The starting design was a minibinder of 83 residues, set against a flavin reductase from Microbacteriaceae. Its second helix lay across the target and made the most extensive contacts, with support from the first and third helices. A structure prediction model supplied all the structures and binding outcomes here, and none was measured.

The target: MQSNEAELGDAFKTVFRTHPAAVTIVTASTPSGPVGLTASSVSSVAAVPPAVSFSVTRATGTAGAILEADNLSIHFLTDEHVDTALAFAVSGRERFTAEQGWTFDEHGNATLAGARATLRGRIRDSIRVSDSSLVIADIVEVCPAEIGAPLLYENRTFFRFDPNGAAL

The starting design: SEEEELAEIIMLGLEGVENPEQLENAIDDSSFLFKNYFIILDAEEQAFLLERAYELKKEGGKSDEEIMEQVFREFEEFKRRKQ

Computed backbone of the complex, before any changes:
């Protein structure tokens, strides 16, 4: 029944409302300069060879540019990056500034100061699901990183992961 | 309220958006802001909210509150037609 599909969708959404996720920024170099967006869907897929997945919506703007780029980078954030994470979620804000901690190599690959890690890779494949795409990227470089607590996002709020909390 | 919070996210997502190309970027970029609401809203619903709010802002003559009130009324109709 049609109401069952809508009810299932609502129940599904309710479950994920309180599902916390680690925050990243995905960047790529384009002929018009660097692009990037904040993402909280990055997951490991395989370690040998290394691959990750993440999802994007519509892919007609920034995400489209990322999907067409030859290479991408994924920056794992800490609590010092809350403002930068917001800047990459609000398209009208300045991005890629030195004040935010961005530097670039001779190939245009971005590095973010203070990031927990930066992965560099290239898109292997993508699968369209409704208006979204699940992207698989092969990782070809791991830029080792600073020690820091992951930045988390849950229920519209940023949180710092507390490594000194009670272990289970 | 959740509606007031959603309105804030919509207006934040449209900050600095002045043309259709920037709107497409805003829709892509703001998916993170809608994470908990993306989980509540699908991509089509998110796009509707941003596109419609953008259009009403461009027409002028309405406060942000008036815009969001109209967008949410239209959104309820949009959801009914989807079903």

On that second helix, Phe32 sat in a pocket formed by the target's Val23, Thr38, Ser40, Ala89, Tyr153 and Phe158. Asp28 hydrogen-bonded to the backbone of the target loop from Thr60 to Ala63, while other acidic side chains paired with target arginines. This was the initial working design, the standard a mutant had to beat.

The first mutant put tyrosine in place of Ile9, which rested on the target's Arg156, and glutamate in place of the pocket residue Phe32. The result was a large predicted loss, and the model could not place the binder reliably. Burying a charge among aromatic rings was the likelier cause, though the two changes were not separated.

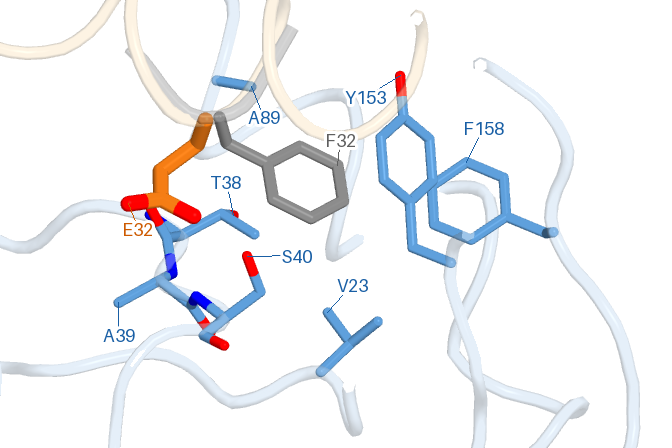
Glutamate in place of Phe32, overlaid on the earlier pose near the target's Tyr153 and Phe158, with the old side chain gray, the new one orange and target residues blue. In every panel, a dashed line is a polar contact in that particular model; the text counts only contacts that most of the models share.

Next came glutamate in place of Asp29, which touched the target's Thr62, Ala89 and Ser91 and formed a salt bridge with Arg95. This brought a predicted gain and became the working design. Glu29 gave up Ala89 but kept the other partners and added a hydrogen bond to the Ser91 backbone. One extra methylene probably let the same charge reach further.

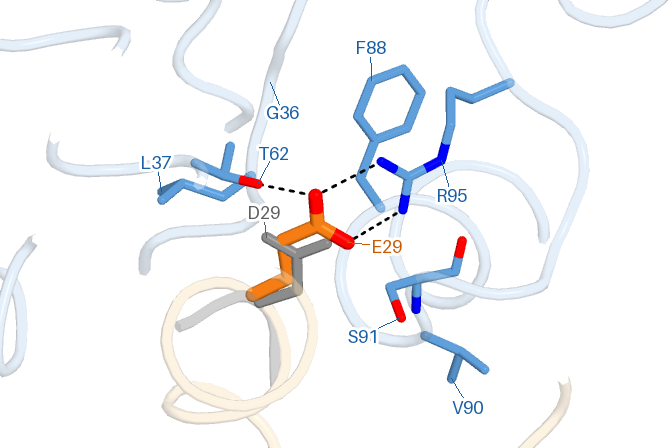
Glutamate in place of Asp29, with the target's Thr62, Ser91 and Arg95.

Then glutamate went in place of Leu33, which lay against the target's Ala89, and arginine in place of Lys35, which grazed its Ser40, Ser41 and Ser55. A large predicted loss followed, with no dependable pose. Charging a hydrophobic contact may have been costly, as may the bulkier arginine.

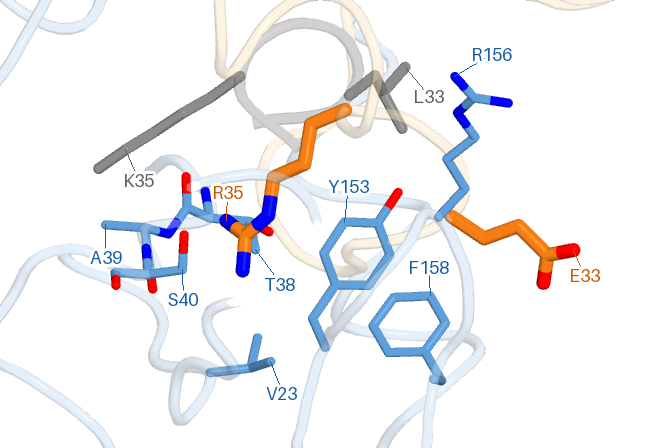
Glutamate in place of Leu33 and arginine in place of Lys35, overlaid on the earlier pose near the target's Ser40 and Tyr153.

Asparagine in place of Gly13 added a side chain where the binder only brushed the target's Ser91. The outcome was a predicted loss. Asn13 met the target's Val90 and hydrogen-bonded to the Ser91 backbone, but the binder's Glu15 lost Val90, Gly92 and its salt bridge to Arg93. The new contacts apparently did not repay the old.

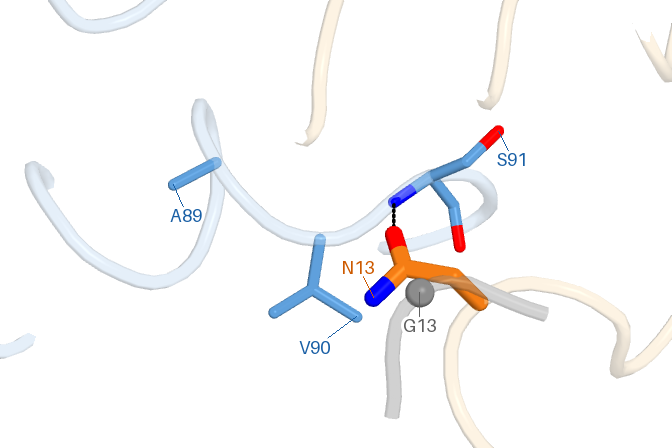
Asparagine in place of Gly13, with the target's Val90 and Ser91.

Another mutant had methionine in place of Phe32, in the pocket, and leucine in place of Ile39, which packed against the target's Lys13, Phe16 and Arg17. Together they gave a large predicted loss and left the pose uncertain. Both changes were hydrophobic, so shape may have mattered, perhaps the missing flat ring.

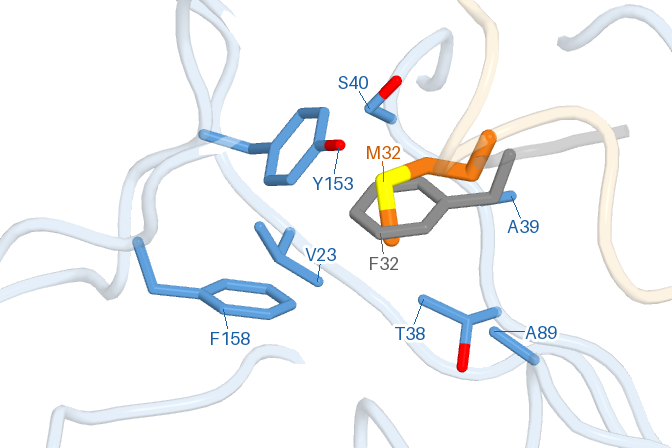
Methionine in place of Phe32, with the target's Val23, Tyr153 and Phe158.

Four changes then came together: phenylalanine in place of Glu5, leucine in place of Gln22, tyrosine in place of Ile39 and arginine in place of Gln83. On the target, Glu5 had paired with Arg156 and Ile39 had covered Lys13, Phe16 and Arg17, while the glutamines skimmed Ser91 and Ala6. The predicted loss was large. Without a credible pose, no single change could be blamed.

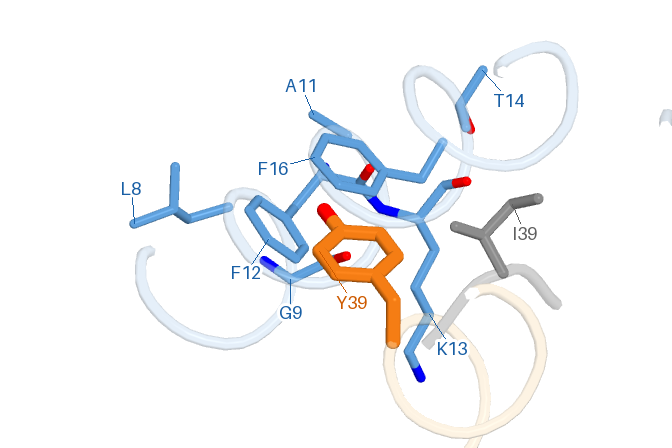
Tyrosine in place of Ile39, overlaid on the earlier pose near the target's Phe12, Lys13 and Phe16.

Next were methionine in place of Leu41, which just reached the target's Lys13, and glycine in place of Ala43, which sat against its Thr57 and Asp131. The pair produced a predicted gain and was carried forward. Neither new residue made much contact, but the binder's Ser31 gained a hydrogen bond to the target's Thr57, and Phe32 reached Ala39. Removing a methyl group may have let the second helix settle, although the contacts gave no direct explanation.

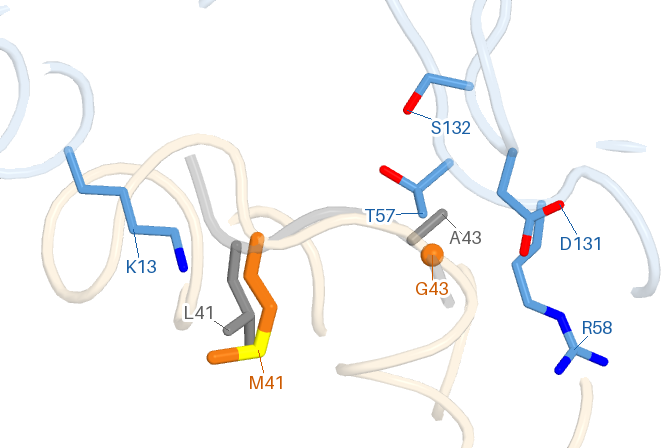
Glycine in place of Ala43 and methionine in place of Leu41, with the target's Lys13, Thr57 and Asp131.

The following mutant had alanine in place of Ile9, valine in place of both Ile39 and Gln46, and glutamate in place of Ala47. The old residues had touched, respectively, the target's Arg156, the patch from Lys13 to Arg17, Thr57 (faintly) and Arg58. This was a predicted loss. Glu47 formed a salt bridge with Arg58, but Ala9 and Val46 made no lasting contact and Val39 missed Arg17. Reduced packing plausibly outweighed the new charge pair.

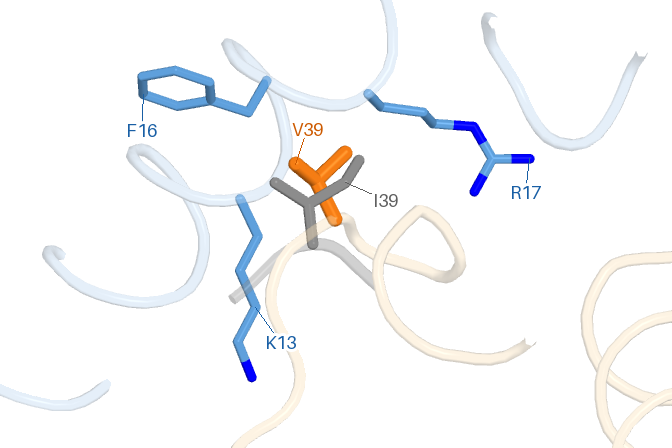
Valine in place of Ile39, with the target's Lys13, Phe16 and Arg17.

Serine in place of Glu5, a partner of the target's Arg156, was combined with tyrosine in place of Phe32 in the pocket. The model returned a large predicted loss. Ser5 could not keep the salt bridge, and Tyr32 stayed in the pocket but left the target's Val23 and Ala89. The lost charge pair or a poorly accommodated hydroxyl could have been responsible.

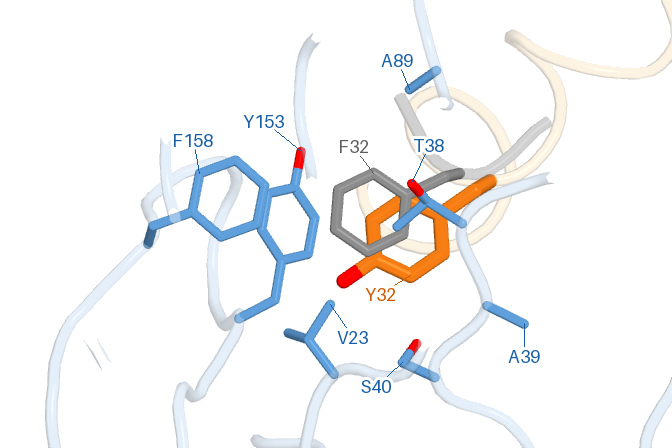
Tyrosine in place of Phe32, with the target's Val23, Ala89, Tyr153 and Phe158.

Then came threonine in place of Ala26, which grazed the target's Ser91, and leucine in place of Asn36, which leaned on its Tyr153. This too was a large predicted loss, with no settled pose. The modest contacts of the old residues did not explain it.

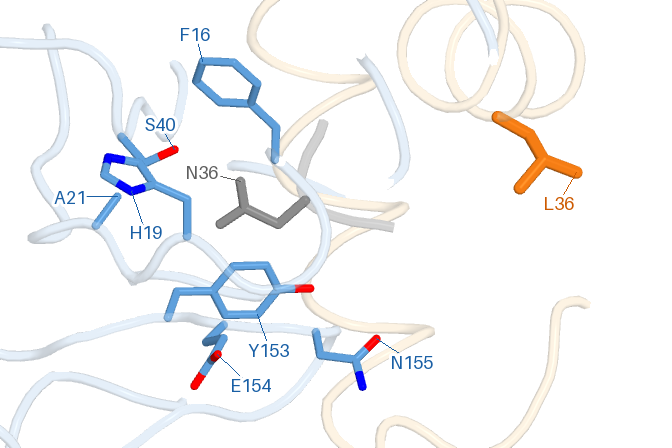
Leucine in place of Asn36, overlaid on the earlier pose near the target's Tyr153 and Asn155.

Asparagine in place of Gly13 was tried again on the newer working design, where the glycine had no stable target contact. Once more there was a predicted loss. Asn13 found the target's Val90 and Ser91 as before, and the binder's Glu15 again let go of Val90 and Arg93, suggesting that the two competed for this loop.

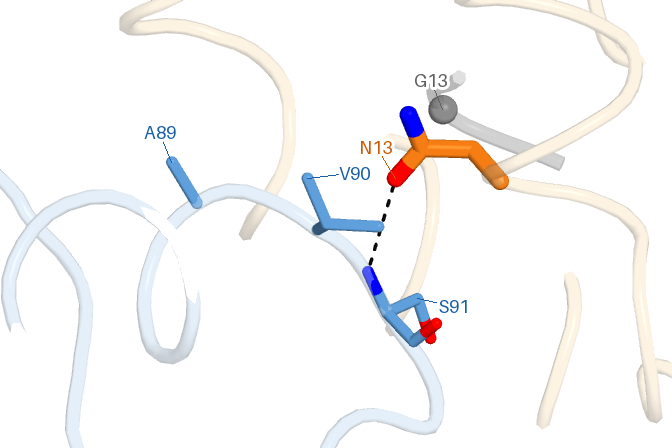
Asparagine in place of Gly13, beside the target's Ala89, Val90 and Ser91.

The next mutant combined asparagine in place of Gly13 with phenylalanine in place of Ile9, glutamate in place of Leu12 and lysine in place of Glu51. Ile9 had touched the target's Arg156 and Leu12 its Val90, while Glu51 had paired with Arg58. A predicted gain made this the working design. Asn13 bonded to the Ser91 backbone and the binder's Glu15 withdrew, but now Glu12 took over both Val90 and the Arg93 salt bridge. That replacement may have made the asparagine affordable, though it was not tested alone. Phe9 made little contact, and Lys51 put a like charge near Arg58.

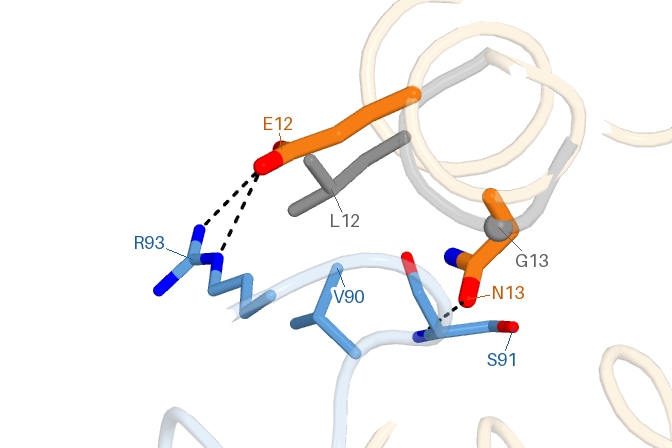
Glutamate in place of Leu12 and asparagine in place of Gly13, with the old binder overlaid on the new pose beside the target's Val90, Ser91 and Arg93.

Isoleucine in place of that Glu12 came with asparagine in place of Leu33, which now touched the target's Leu86 and Ala89. The mutant showed a large predicted loss and could not be positioned with confidence. It had removed both a salt-bridging charge and a hydrophobic contact, and either might have mattered.

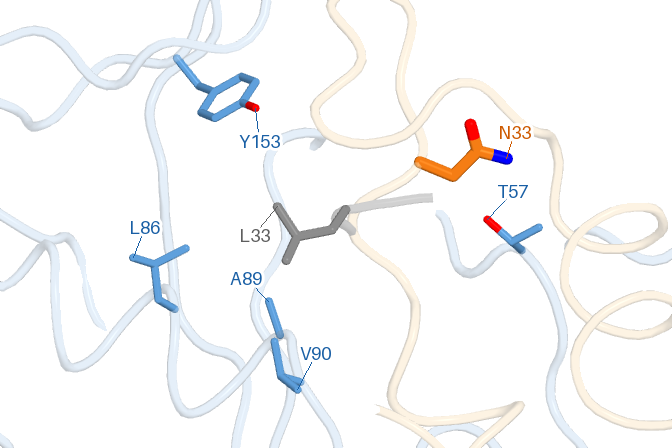
Asparagine in place of Leu33, overlaid on the earlier pose near the target's Leu86 and Ala89.

Next came asparagine in place of Asp28, histidine in place of both Glu29 and Ser31, and tyrosine in place of Asp42. On the target, Asp28 had held the Thr60 to Ala63 backbone, and Glu29 had held Thr62, Ser91 and Arg95. Ser31 had bonded to Thr57, which Asp42 brushed. The predicted loss was large, and no trustworthy pose emerged. Removing neighboring carboxylates probably dismantled much of the hydrogen-bond network.

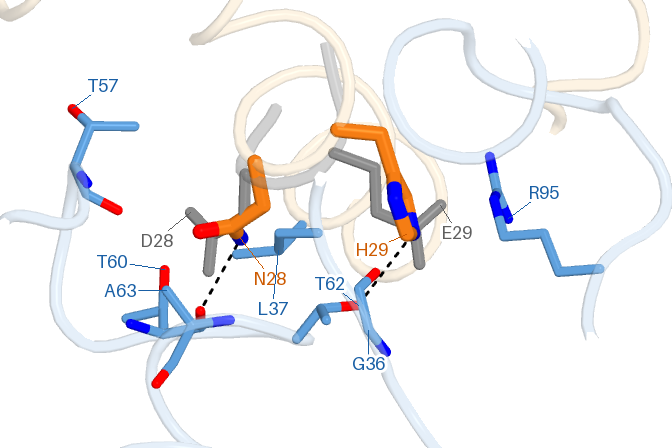
Histidine in place of Glu29 and asparagine in place of Asp28, with the target's Thr60, Thr62, Ala63 and Arg95.

Another mutant placed tyrosine in place of Glu24, which engaged the target's Arg58 and Thr60, and glutamine in place of Asn25, which bonded to its Thr62 backbone. A large predicted loss resulted. Both new side chains merely skimmed the loop, and the vanished salt bridge and hydrogen bonds were the likely cost.

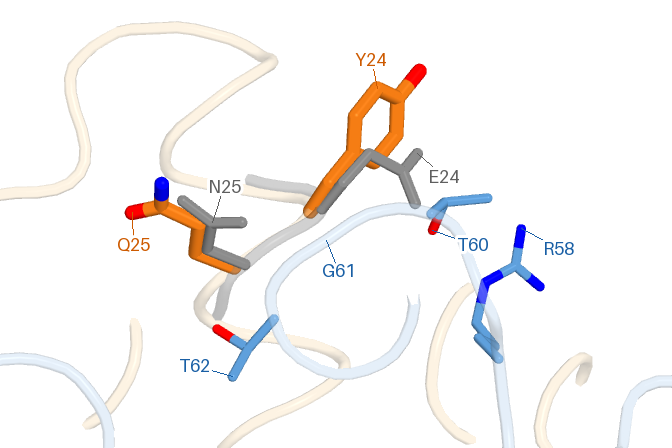
Tyrosine in place of Glu24 and glutamine in place of Asn25, with the target's Arg58, Thr60 and Thr62.

Asparagine in place of Glu29, the partner of the target's Thr62, Ser91 and Arg95, was paired with valine in place of Ala47, which rested on Arg58. These gave a large predicted loss. Val47 kept its contact, and Asn29 hydrogen-bonded to Thr62 and Arg95, but the salt bridge and the Ser91 bond were gone. Since aspartate had also served here, charge seemed the likelier issue than length.

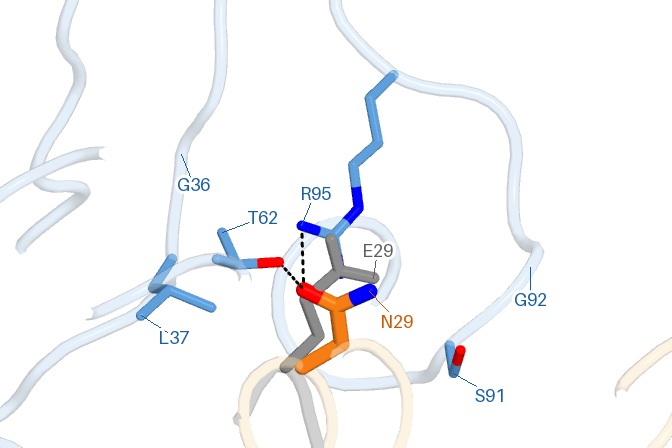
Asparagine in place of Glu29, with the target's Thr62, Ser91 and Arg95.

Then tryptophan went in place of Phe32 in the pocket, and histidine in place of Lys51, beside the target's Arg58. This yielded a predicted gain, and both changes were kept. Trp32 retained the pocket contacts and added a hydrogen bond to the target's Ser40, while His51 made no persistent contact. The indole's fit, relief from charge repulsion, or both could have helped.

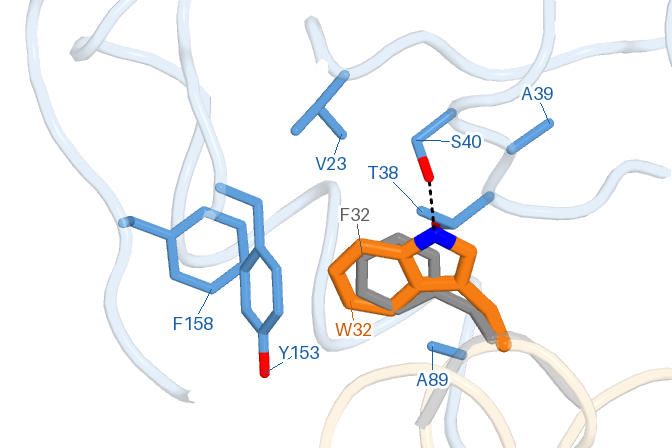
Tryptophan in place of Phe32, with the target's Ser40, Ala89, Tyr153 and Phe158.

Leucine in place of Asn13 altered a residue that hydrogen-bonded to the target's Ser91 backbone. It caused a large predicted loss. Leu13 lay against Val90 and Ser91 without that bond, and the binder's Glu12 lost Val90 and Arg93. The asparagine had probably helped hold its neighbor in position.

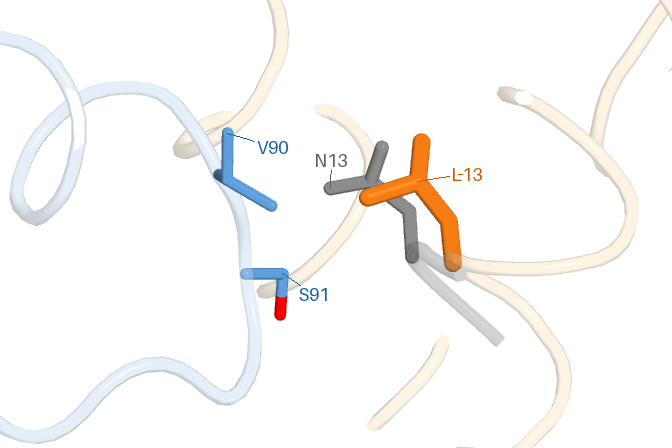
Leucine in place of Asn13, with the target's Val90 and Ser91.

The best design overall was therefore the tryptophan mutant, with a confidently modelled interface and a large predicted gain over the start. It carried Phe9, Glu12, Asn13, Glu29, Trp32, Met41, Gly43 and His51.

Its sequence: SEEEELAEFIMENLEGVENPEQLENAIDESSWLFKNYFIIMDGEEQAFLLHRAYELKKEGGKSDEEIMEQVFREFEEFKRRKQ

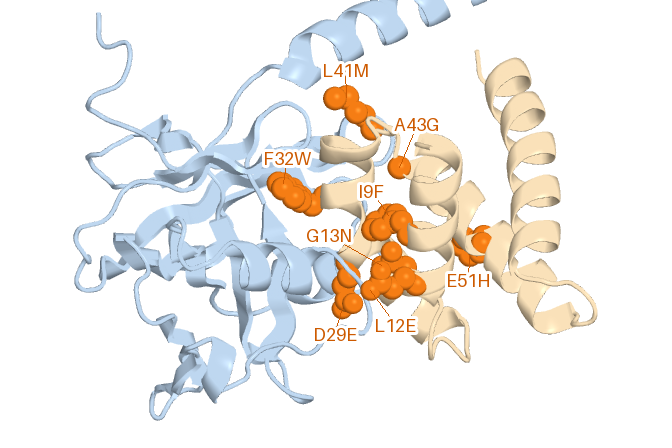
The whole final complex, with the target pale blue, the binder pale orange and side chains that differ from the start as orange spheres.

The predictions favored a binder anchored by its second helix. Position 32 suited phenylalanine or tryptophan against the target's Tyr153 and Phe158, with leucine at 33 covering Leu86 and Ala89. Around that core they favored Glu24 for the target's Arg58, Asn25 and Asp28 for the loop around Thr62, and Glu29 for Ser91 and Arg95. On the first helix, Asn13 was favored only in a combination that included Glu12, the pair engaging the target's Val90, Ser91 and Arg93.

They disfavored leucine at binder position 13 and, from mutants with several changes and so with less certainty, glutamate, methionine or tyrosine at 32, polar residues at 33, substitutes for Ile39, and neutral replacements for the acids of the second helix.